# Notes on Designing a Nanobody Against a ParE-Family Toxin

The target is Toxin ParE1/3/4 from Rhodobacterales; the sequence shown may be one domain of it. The binder is a nanobody, and both chains are numbered sequentially as written.

Target sequence: MRLRPRARADLLAIRDWGTERWGEDRAKEFLEGLIEAIERLEAHPEMGRPREAFGAGLRSIRHRGYVIFYEIDGGRPVIVAVIHERRNLAALQFGDALESE

Starting binder sequence: QVQLQESGGGLVQPGGSLRLSCAASGFVSDILVLRWYRQAPGEEREFVAFITGRKGRTNYADSVKGRFTISRDNGKNTLYLQMNSLKPEDTAVYFCVALLWDMQESWGQGTQVTVSS

Modelled complex:
Amino acid sequence: MRLRPRARADLLAIRDWGTERWGEDRAKEFLEGLIEAIERLEAHPEMGRPREAFGAGLRSIRHRGYVIFYEIDGGRPVIVAVIHERRNLAALQFGDALESE
Amino acid sequence: QVQLQESGGGLVQPGGSLRLSCAASGFVSDILVLRWYRQAPGEEREFVAFITGRKGRTNYADSVKGRFTISRDNGKNTLYLQMNSLKPEDTAVYFCVALLWDMQESWGQGTQVTVSS
Repeated sequence: MRLRPRARADLLAIRDWGTERWGEDRAKEFLEGLIEAIERLEAHPEMGRPREAFGAGLRSIRHRGYVIFYEIDGGRPVIVAVIHERRNLAALQFGDALESE
Repeated sequence: QVQLQESGGGLVQPGGSLRLSCAASGFVSDILVLRWYRQAPGEEREFVAFITGRKGRTNYADSVKGRFTISRDNGKNTLYLQMNSLKPEDTAVYFCVALLWDMQESWGQGTQVTVSS
């Protein structure tokens, strides 16, 4: 599974948030679901939606309120970010310039 | 920390069967997903199968569907790969891989599977 540093940090933040909110067992179950969704991209990298507005060649899939951003490199997915869909809308409303990886 | 040790590789004739084992030790409760990968000489590593740690959901590469079965014995912290109807193209070093709670991977040393007459 190929993760950019931002995507790894996002998954760790989801882990920590889920552990605090639901406890460790529920958070592990939730993360297993996210990882399973990412693993499906290995078999079908083109299944995600194009997201050119966020960056050239960027694609995404959704899983339980999160958007998994990825790109295809050498025919295989590279996970770029894992972002809560509500957070994206709030960032746009406040005019934040958060275009970094 | 998680340590992985594979076993069960060997030489088998086409159409034969093998069962690979992967014993996990250390902080095994930190395992989110267990996987099998394989690598033939001069090729990139290839995904074979995965199993999730809590729900036991499985998935397989198309090249092995219907022939290979991944399973887990939680009481023994052991991952298995039952390989049936083996073909020469299944010849590879097979690796057990764990994705951990800290999003790092732990890899076994690999076990050789050779399918030839």

Every structure and every binding outcome below was computed rather than measured, so whether any of these designs really binds is unknown.

## CDR1 opposite Ile35

The first variant combined three replacements in the starting design, S29V/V33E/T52A, and was predicted to bind far more weakly than that design, which remained the current lead. In the lead, the backbone of binder Ser29 hydrogen-bonded to target Lys28, binder Val33 packed against target Ile35, and binder Thr52 packed against target Glu32. The variant's interface was not modelled reliably enough to say what replaced these contacts. One plausible contributor is V33E, which put a negative charge where an apolar side chain had met Ile35, in a region rich in target glutamates. The three replacements came together, so none can be blamed alone.

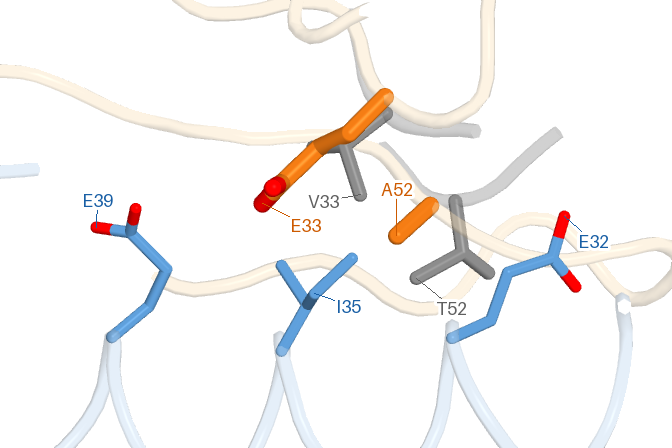
Close-up of V33E and T52A, with the old side chains in gray, the new ones in orange, and target residues Glu32, Ile35 and Glu39 in blue. Dashes in these pictures mark polar contacts in a single prediction; some don't hold up in repeat predictions, and the text doesn't count them.

The next variant carried a single replacement, V33W. It was computed to be unfavorable, and the lead did not change. Binder Trp33 still packed against target Ile35 and also reached target Glu36 and Glu39, so it touched more of the target than Val33 had. Its neighbors shifted: binder Thr52 packed on Glu36 instead of Glu32, and binder Arg54 packed on Glu29 instead of Lys28. Perhaps the large side chain was simply too bulky for this spot. The variant shows that a longer list of contacts need not mean stronger predicted binding.

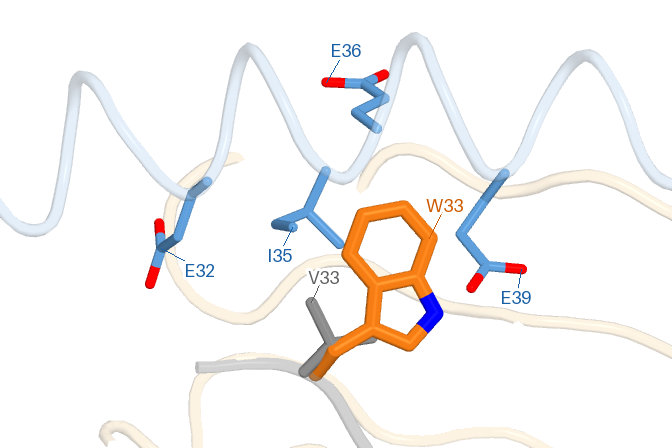
Close-up of V33W, with target residues Glu32, Ile35, Glu36 and Glu39.

## CDR2 and CDR3 on either side of the helix

Three replacements were then made together, K55T/D102R/E105R, and the predicted effect was strongly negative; the starting design was kept. On paper the contacts did not look poor. Binder Thr55 still packed on target Glu29, as Lys55 had, and added hydrogen bonds to target Glu32 from both its backbone and its side chain. Binder Arg105 hydrogen-bonded to the backbone of target Met1, which Glu105 had only grazed. Position 102 offers a possible reason: Asp102 had sat at the margin of target Arg8, Leu12 and Arg15, and D102R swapped a negative charge for a positive one near two arginines. That remains an inference, since the replacements were not separated.

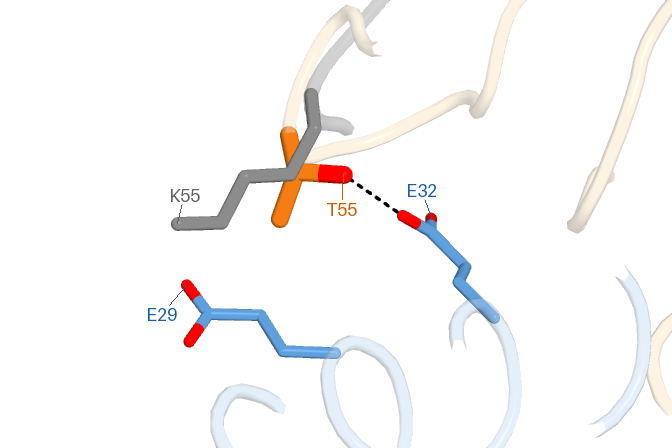
Close-up of K55T, with target residues Glu29 and Glu32.

The variant D30Y/R54L/D102I was predicted to bind more tightly than none of its predecessors' lead: it came out weaker, and the starting design stayed in place. In the lead, binder Arg54 had packed on target Asp25, Lys28 and Glu32, formed a salt bridge with Asp25, and hydrogen-bonded to Glu32 through its backbone. Leu54 kept the backbone bond but packed only on target Glu29. Binder Tyr30 gained packing on Lys28 and a hydrogen bond to Glu32, where Asp30 had made no steady contact, and the backbone of Ile102 bonded to target Arg8. The loss of Arg54's charge beside acidic residues may have outweighed these gains, though the trio cannot be untangled.

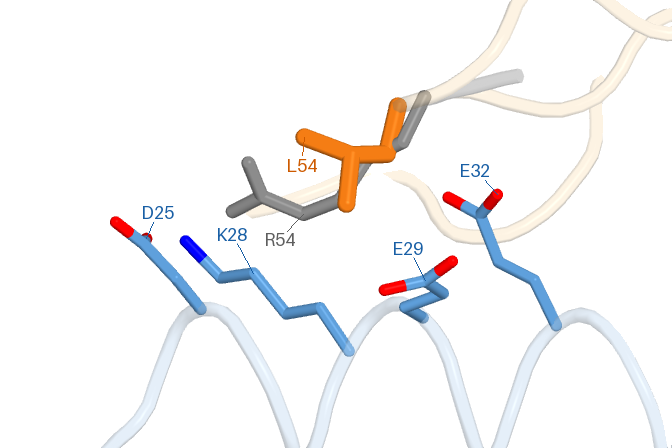
Close-up of R54L, with target residues Asp25, Lys28, Glu29 and Glu32.

With S29Y/F50L/D102Y, the outcome was predicted to be strongly deleterious, and the lead again stood. The contacts do not explain the size of the drop. The backbone of binder Tyr29 still hydrogen-bonded to target Lys28, Leu50 still packed on target Glu36 and Glu39 as Phe50 had, and the backbone of Tyr102 gained a bond to target Arg8. One possible factor is that D102Y removed a negative charge from the neighborhood of Arg8 and Arg15, but this variant cannot show which replacement mattered.

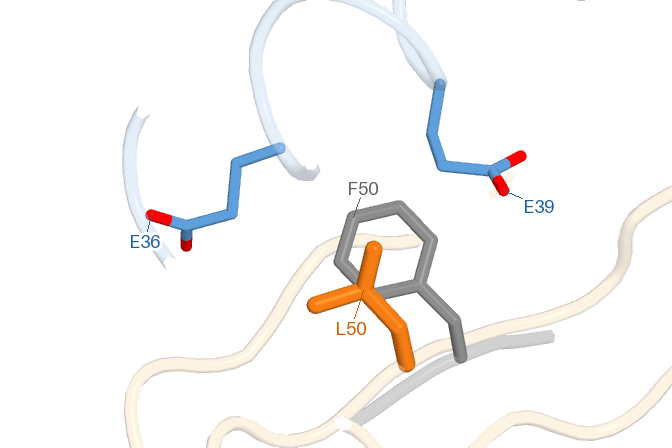
Close-up of F50L, with target residues Glu36 and Glu39.

## The apolar end of CDR3

A single replacement, M103F, was predicted to be beneficial and became the current lead. Binder Met103 had packed on target Leu11, Leu12 and Leu31, with its backbone hydrogen-bonded to target Arg8. Phe103 kept all three leucines and added Ile35. Its own backbone bond to Arg8 was gone, but the backbone of neighboring Asp102 now made one. A likely reason is that a large aromatic side chain suits this greasy patch and covers more of it.

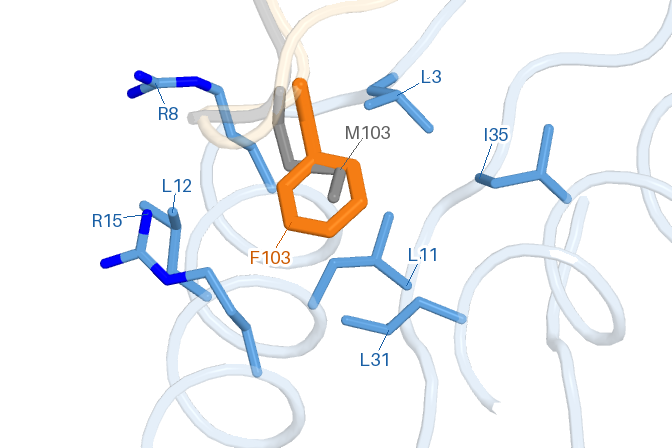
Close-up of M103F, with target residues Leu3, Arg8, Leu11, Leu12, Arg15, Leu31 and Ile35.

## The CDR2 turn beside Glu32

G53F, made in the Phe103 lead, was computed to be favorable and was carried forward. Binder Gly53 had used its backbone to hydrogen-bond to target Glu32; Phe53 lost that bond and made only slight contact with the same residue. The clearer changes lay next door. Binder Arg54 moved its salt bridge from target Asp25 to Glu32, and the backbone of binder Lys55 began to hydrogen-bond to Glu32 while its packing on Glu29 disappeared. The benefit may therefore have come through the neighbors rather than through the new ring itself, but the contacts do not settle the matter.

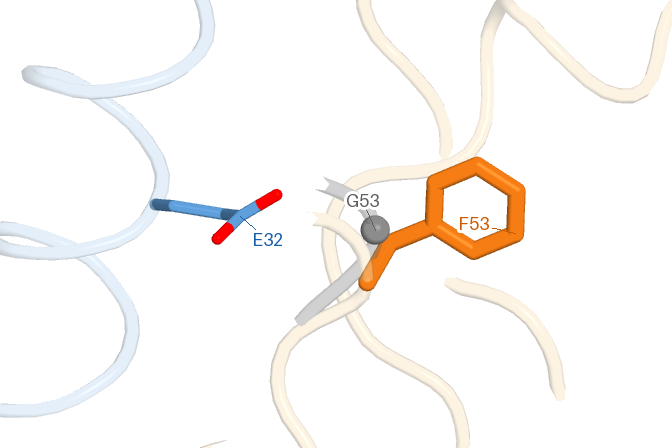
Close-up of G53F, with target residue Glu32.

The same position was changed again with F53K, whose predicted effect was neutral, so Phe53 stayed in the lead. The backbone of binder Lys53 regained a hydrogen bond to target Glu32, while binder Lys55 now lay near target Arg64, a pairing of like charges. These two changes may have offset each other. The comparison also suggests that an aromatic side chain is not essential at position 53.

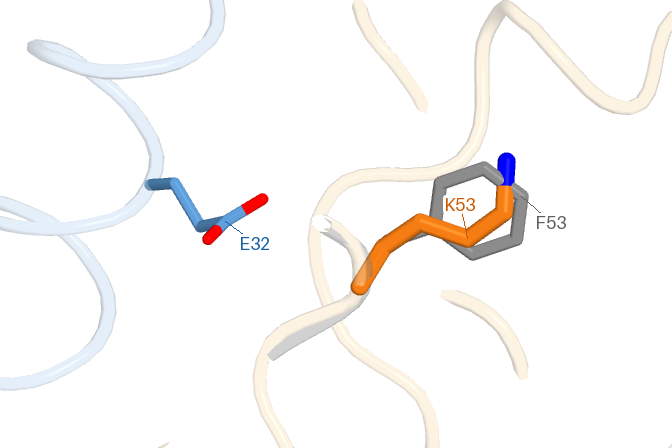
Close-up of F53K, with target residue Glu32.

The variant L32V/F53L/R54Y was predicted to bind more weakly than the lead, which was retained. Binder Leu32 had packed on target Lys28 and Glu32; Val32 packed on Ile35 instead. The backbone of Leu53 hydrogen-bonded to Glu32. Tyr54 packed on target Asp25, Lys28 and Glu29 and kept the backbone bond to Glu32, but it could not replace Arg54's salt bridge with that glutamate. Losing this charge pairing is a reasonable partial explanation, with the shorter side chain at position 32 as another candidate.

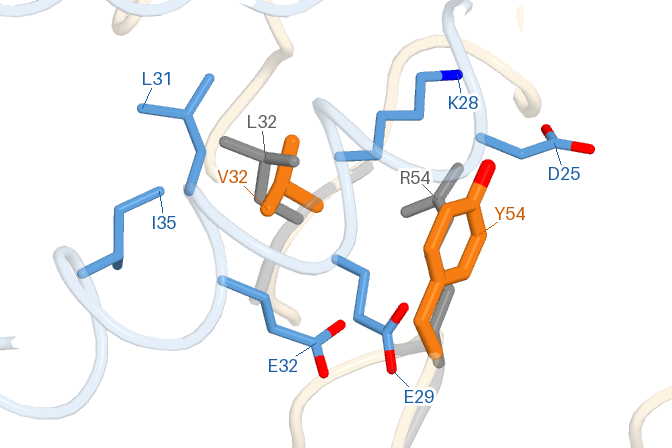
Close-up of R54Y and L32V, with target residues Asp25, Lys28, Glu29, Leu31, Glu32 and Ile35.

Next came R35Y/R54K/L99V, computed to be unfavorable; the lead was unchanged. Binder Arg35 had formed a salt bridge with target Glu39, whereas Tyr35 packed on Glu39 and offered a hydrogen bond in its place. Lys54 remained positively charged, but its salt bridge went to Asp25 rather than Glu32. Val99 made only marginal contact with target Met1 and Ile35, both of which Leu99 had packed against. Binder Asn59 also lost its packing and hydrogen bond with target Arg40. The weaker charge pairing at Glu39 and the smaller apolar side chain at position 99 could each have contributed.

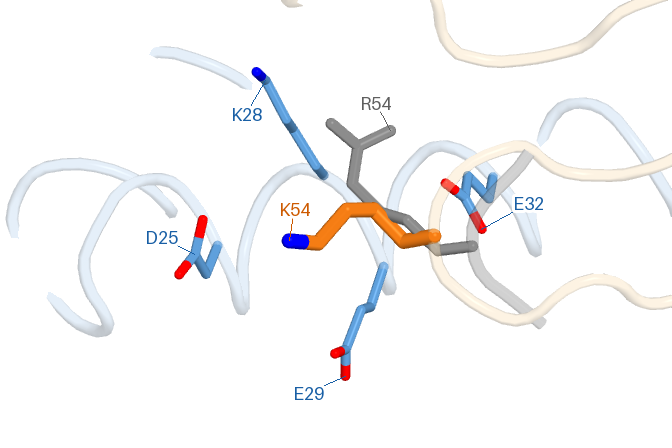
Close-up of R54K, with target residues Asp25, Lys28, Glu29 and Glu32.

## Position 57 and the center of CDR3

R57K, tried alone, was predicted to be neutral, and it was not adopted at this point. Binder Arg57 had packed on target Glu36 and formed a salt bridge with it. Lys57 kept the packing without a modelled salt bridge, and binder Asn59 lost its hydrogen bond to target Arg40. Both side chains are positively charged and sit beside an acidic residue, which may be why the exchange cost so little.

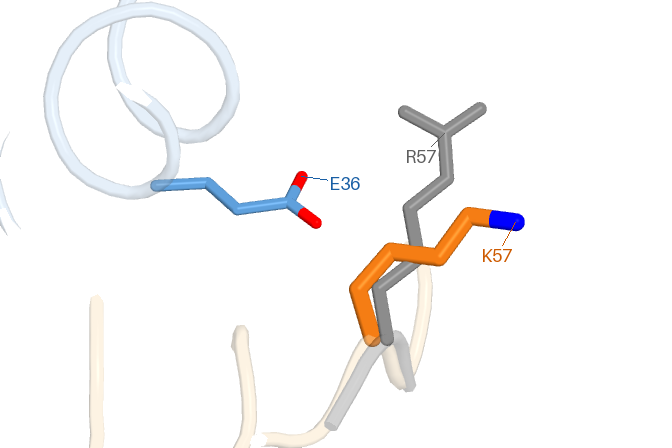
Close-up of R57K, with target residue Glu36.

R57K then returned in company, as V33A/R57K/W101L. This variant was predicted to bind more tightly and became the current lead. Binder Ala33 barely reached target Ile35, and Leu101 packed only on target Arg15 and Lys28, whereas Trp101 had also covered Glu24, Ala27 and Leu31. In exchange, the backbone of Leu101 hydrogen-bonded to Arg15, and other apolar side chains gained contacts: binder Leu32 with target Leu31, Phe47 with Glu39, and Phe50 with Ile35. Smaller side chains at 33 and 101 may have let their neighbors settle closer. Since R57K alone had been neutral, the gain probably involved V33A, W101L or the combination, but these were not tested apart.

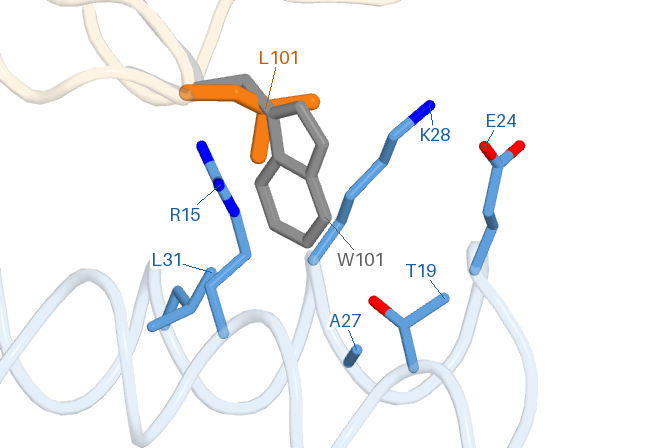
Close-up of W101L, with target residues Arg15, Thr19, Glu24, Ala27, Lys28 and Leu31.

## Phe50 and its neighbors

F50L was now made by itself in the new lead. It was predicted to be deleterious, and Phe50 was kept. Binder Phe50 had packed on target Ile35, Glu36 and Glu39; Leu50 held on only to Glu39. A salt bridge from binder Glu44 to target Arg76 and packing of binder Lys55 on target Glu29 did not make up the difference. The likely reason is size: leucine is smaller than phenylalanine and covered less of this surface. Here the replacement stood alone, so the predicted loss can be assigned to it, at least in this lead.

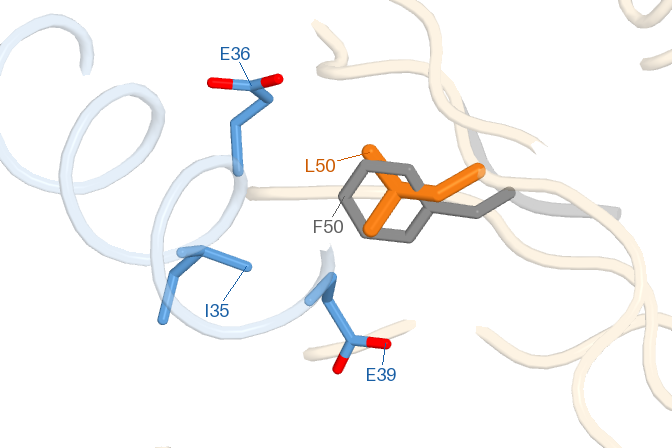
Close-up of F50L, with target residues Ile35, Glu36 and Glu39.

Position 50 was changed once more in F50N/K55H/L101M, and the predicted effect was strongly negative, leaving the lead as it was. Binder Asn50 also packed only on target Glu39. His55 gained packing on Glu29, Glu32 and Glu36 and a hydrogen bond to Glu36, and Met101 kept Leu101's contacts while adding target Leu31. Yet binder Leu32 lost its packing on Lys28 and Glu32, and binder Phe47 lost Glu39. A small polar side chain in place of Phe50 is a plausible source of trouble, although the other two replacements may have played a part.

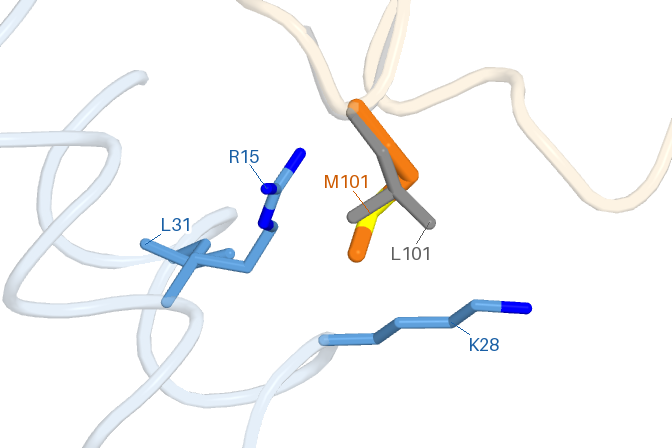
Close-up of L101M, with target residues Arg15, Lys28 and Leu31.

## The CDR2 edge and the Lys28 corner

K57Y was predicted to be neutral, and the lead kept Lys57. Binder Tyr57 packed on target Glu36, as Lys57 had, and also on target Arg40. Binder Leu32 gained packing on Ile35 and Lys55 on Glu32, while Phe47 lost its contact with Glu39. Gains and losses may have roughly cancelled. Together with R57K, this result suggests that position 57 tolerates quite different side chains.

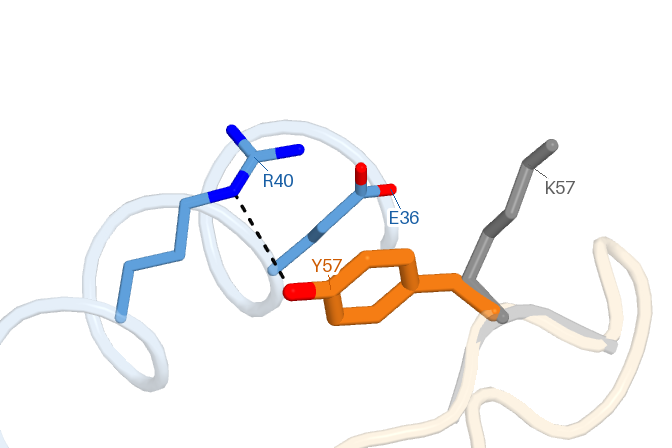
Close-up of K57Y, with target residues Glu36 and Arg40.

In the variant S29M/L32M/L101P, three positions changed at once, and binding was predicted to be far weaker; the lead remained. The backbone of binder Met29 still hydrogen-bonded to target Lys28. Met32 packed on Leu31 and Ile35 but no longer on Lys28 or Glu32. Pro101 kept the backbone bond to Arg15 and lost all of Leu101's packing on Arg15 and Lys28. Binder Lys55 also gave up its backbone bond to Glu32. The loss of side-chain contact at position 101 may have contributed, but no single replacement can be held responsible.

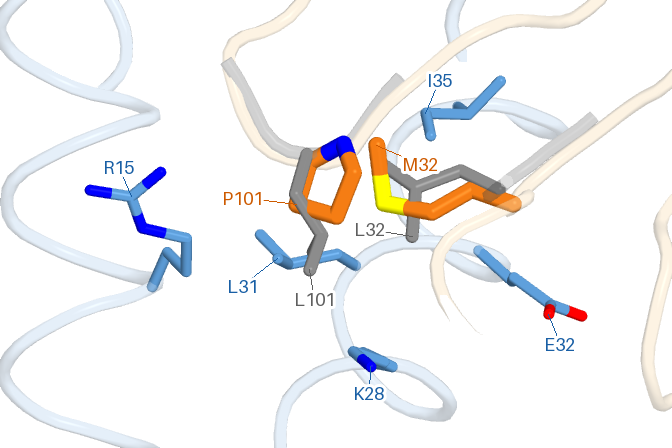
Close-up of L32M and L101P, with target residues Arg15, Lys28, Leu31, Glu32 and Ile35.

S29R, a single replacement, was computed to make essentially no difference, so Ser29 was retained. As with Ser29, the backbone of binder Arg29 hydrogen-bonded to target Lys28. Because the backbone makes this contact, the identity of the side chain may matter little, even when it brings a positive charge near a lysine.

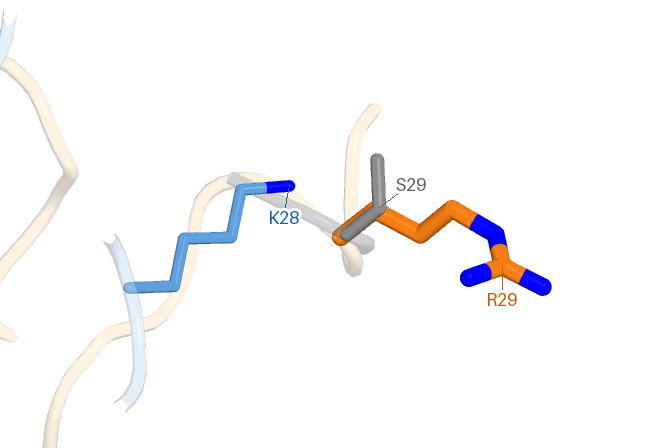
Close-up of S29R, with target residue Lys28.

## The final design

The best design overall was the lead established by V33A/R57K/W101L, which also carried M103F and G53F. It was predicted to bind far more tightly than the starting design.

Final binder sequence: QVQLQESGGGLVQPGGSLRLSCAASGFVSDILALRWYRQAPGEEREFVAFITFRKGKTNYADSVKGRFTISRDNGKNTLYLQMNSLKPEDTAVYFCVALLLDFQESWGQGTQVTVSS

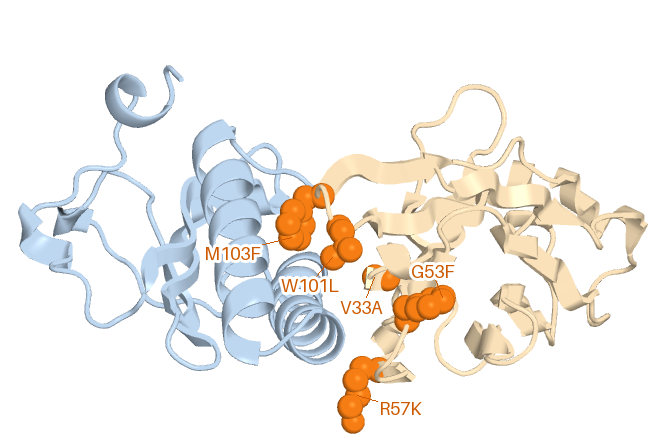
The whole final complex, with the target in pale blue, the binder in pale orange, and the side chains that differ from the start shown as orange spheres.

## What this target wants from a binder

The predictions favor a binder that joins a greasy core to a positively charged rim. The core is the target patch formed by Leu11, Leu12, Leu31 and Ile35. Binder position 103 sits on it, and there a large aromatic side chain was favored over methionine. Position 50 likewise favored phenylalanine over leucine, while asparagine appeared only in a much weaker combination. Leu32 and Leu99 add apolar contact, and their alternatives were tried only alongside other replacements.

The rim faces target Glu32, Glu36 and Glu39. Arg54 and Arg35 pair with Glu32 and Glu39, and every variant that replaced either was predicted to be weaker, though never with that replacement alone. Position 57, beside Glu36, was more forgiving: arginine, lysine and tyrosine came out much alike.

Size and backbone also count. Position 33 appears to favor a small side chain, since tryptophan was unfavorable and alanine belonged to a favorable combination. Leucine at 101 arrived in that same combination, so its own share is uncertain. At position 53, phenylalanine was favored over glycine, and lysine did about as well as phenylalanine. At position 29 the useful contact comes from the backbone, and serine and arginine were equivalent.

The predictions advise caution about placing a negative charge at position 33, near the target's glutamates, or losing the one at position 102, near Arg8 and Arg15. Both warnings rest on combined replacements. Finally, contacts should not simply be counted: several variants gained them and were still predicted to bind more weakly.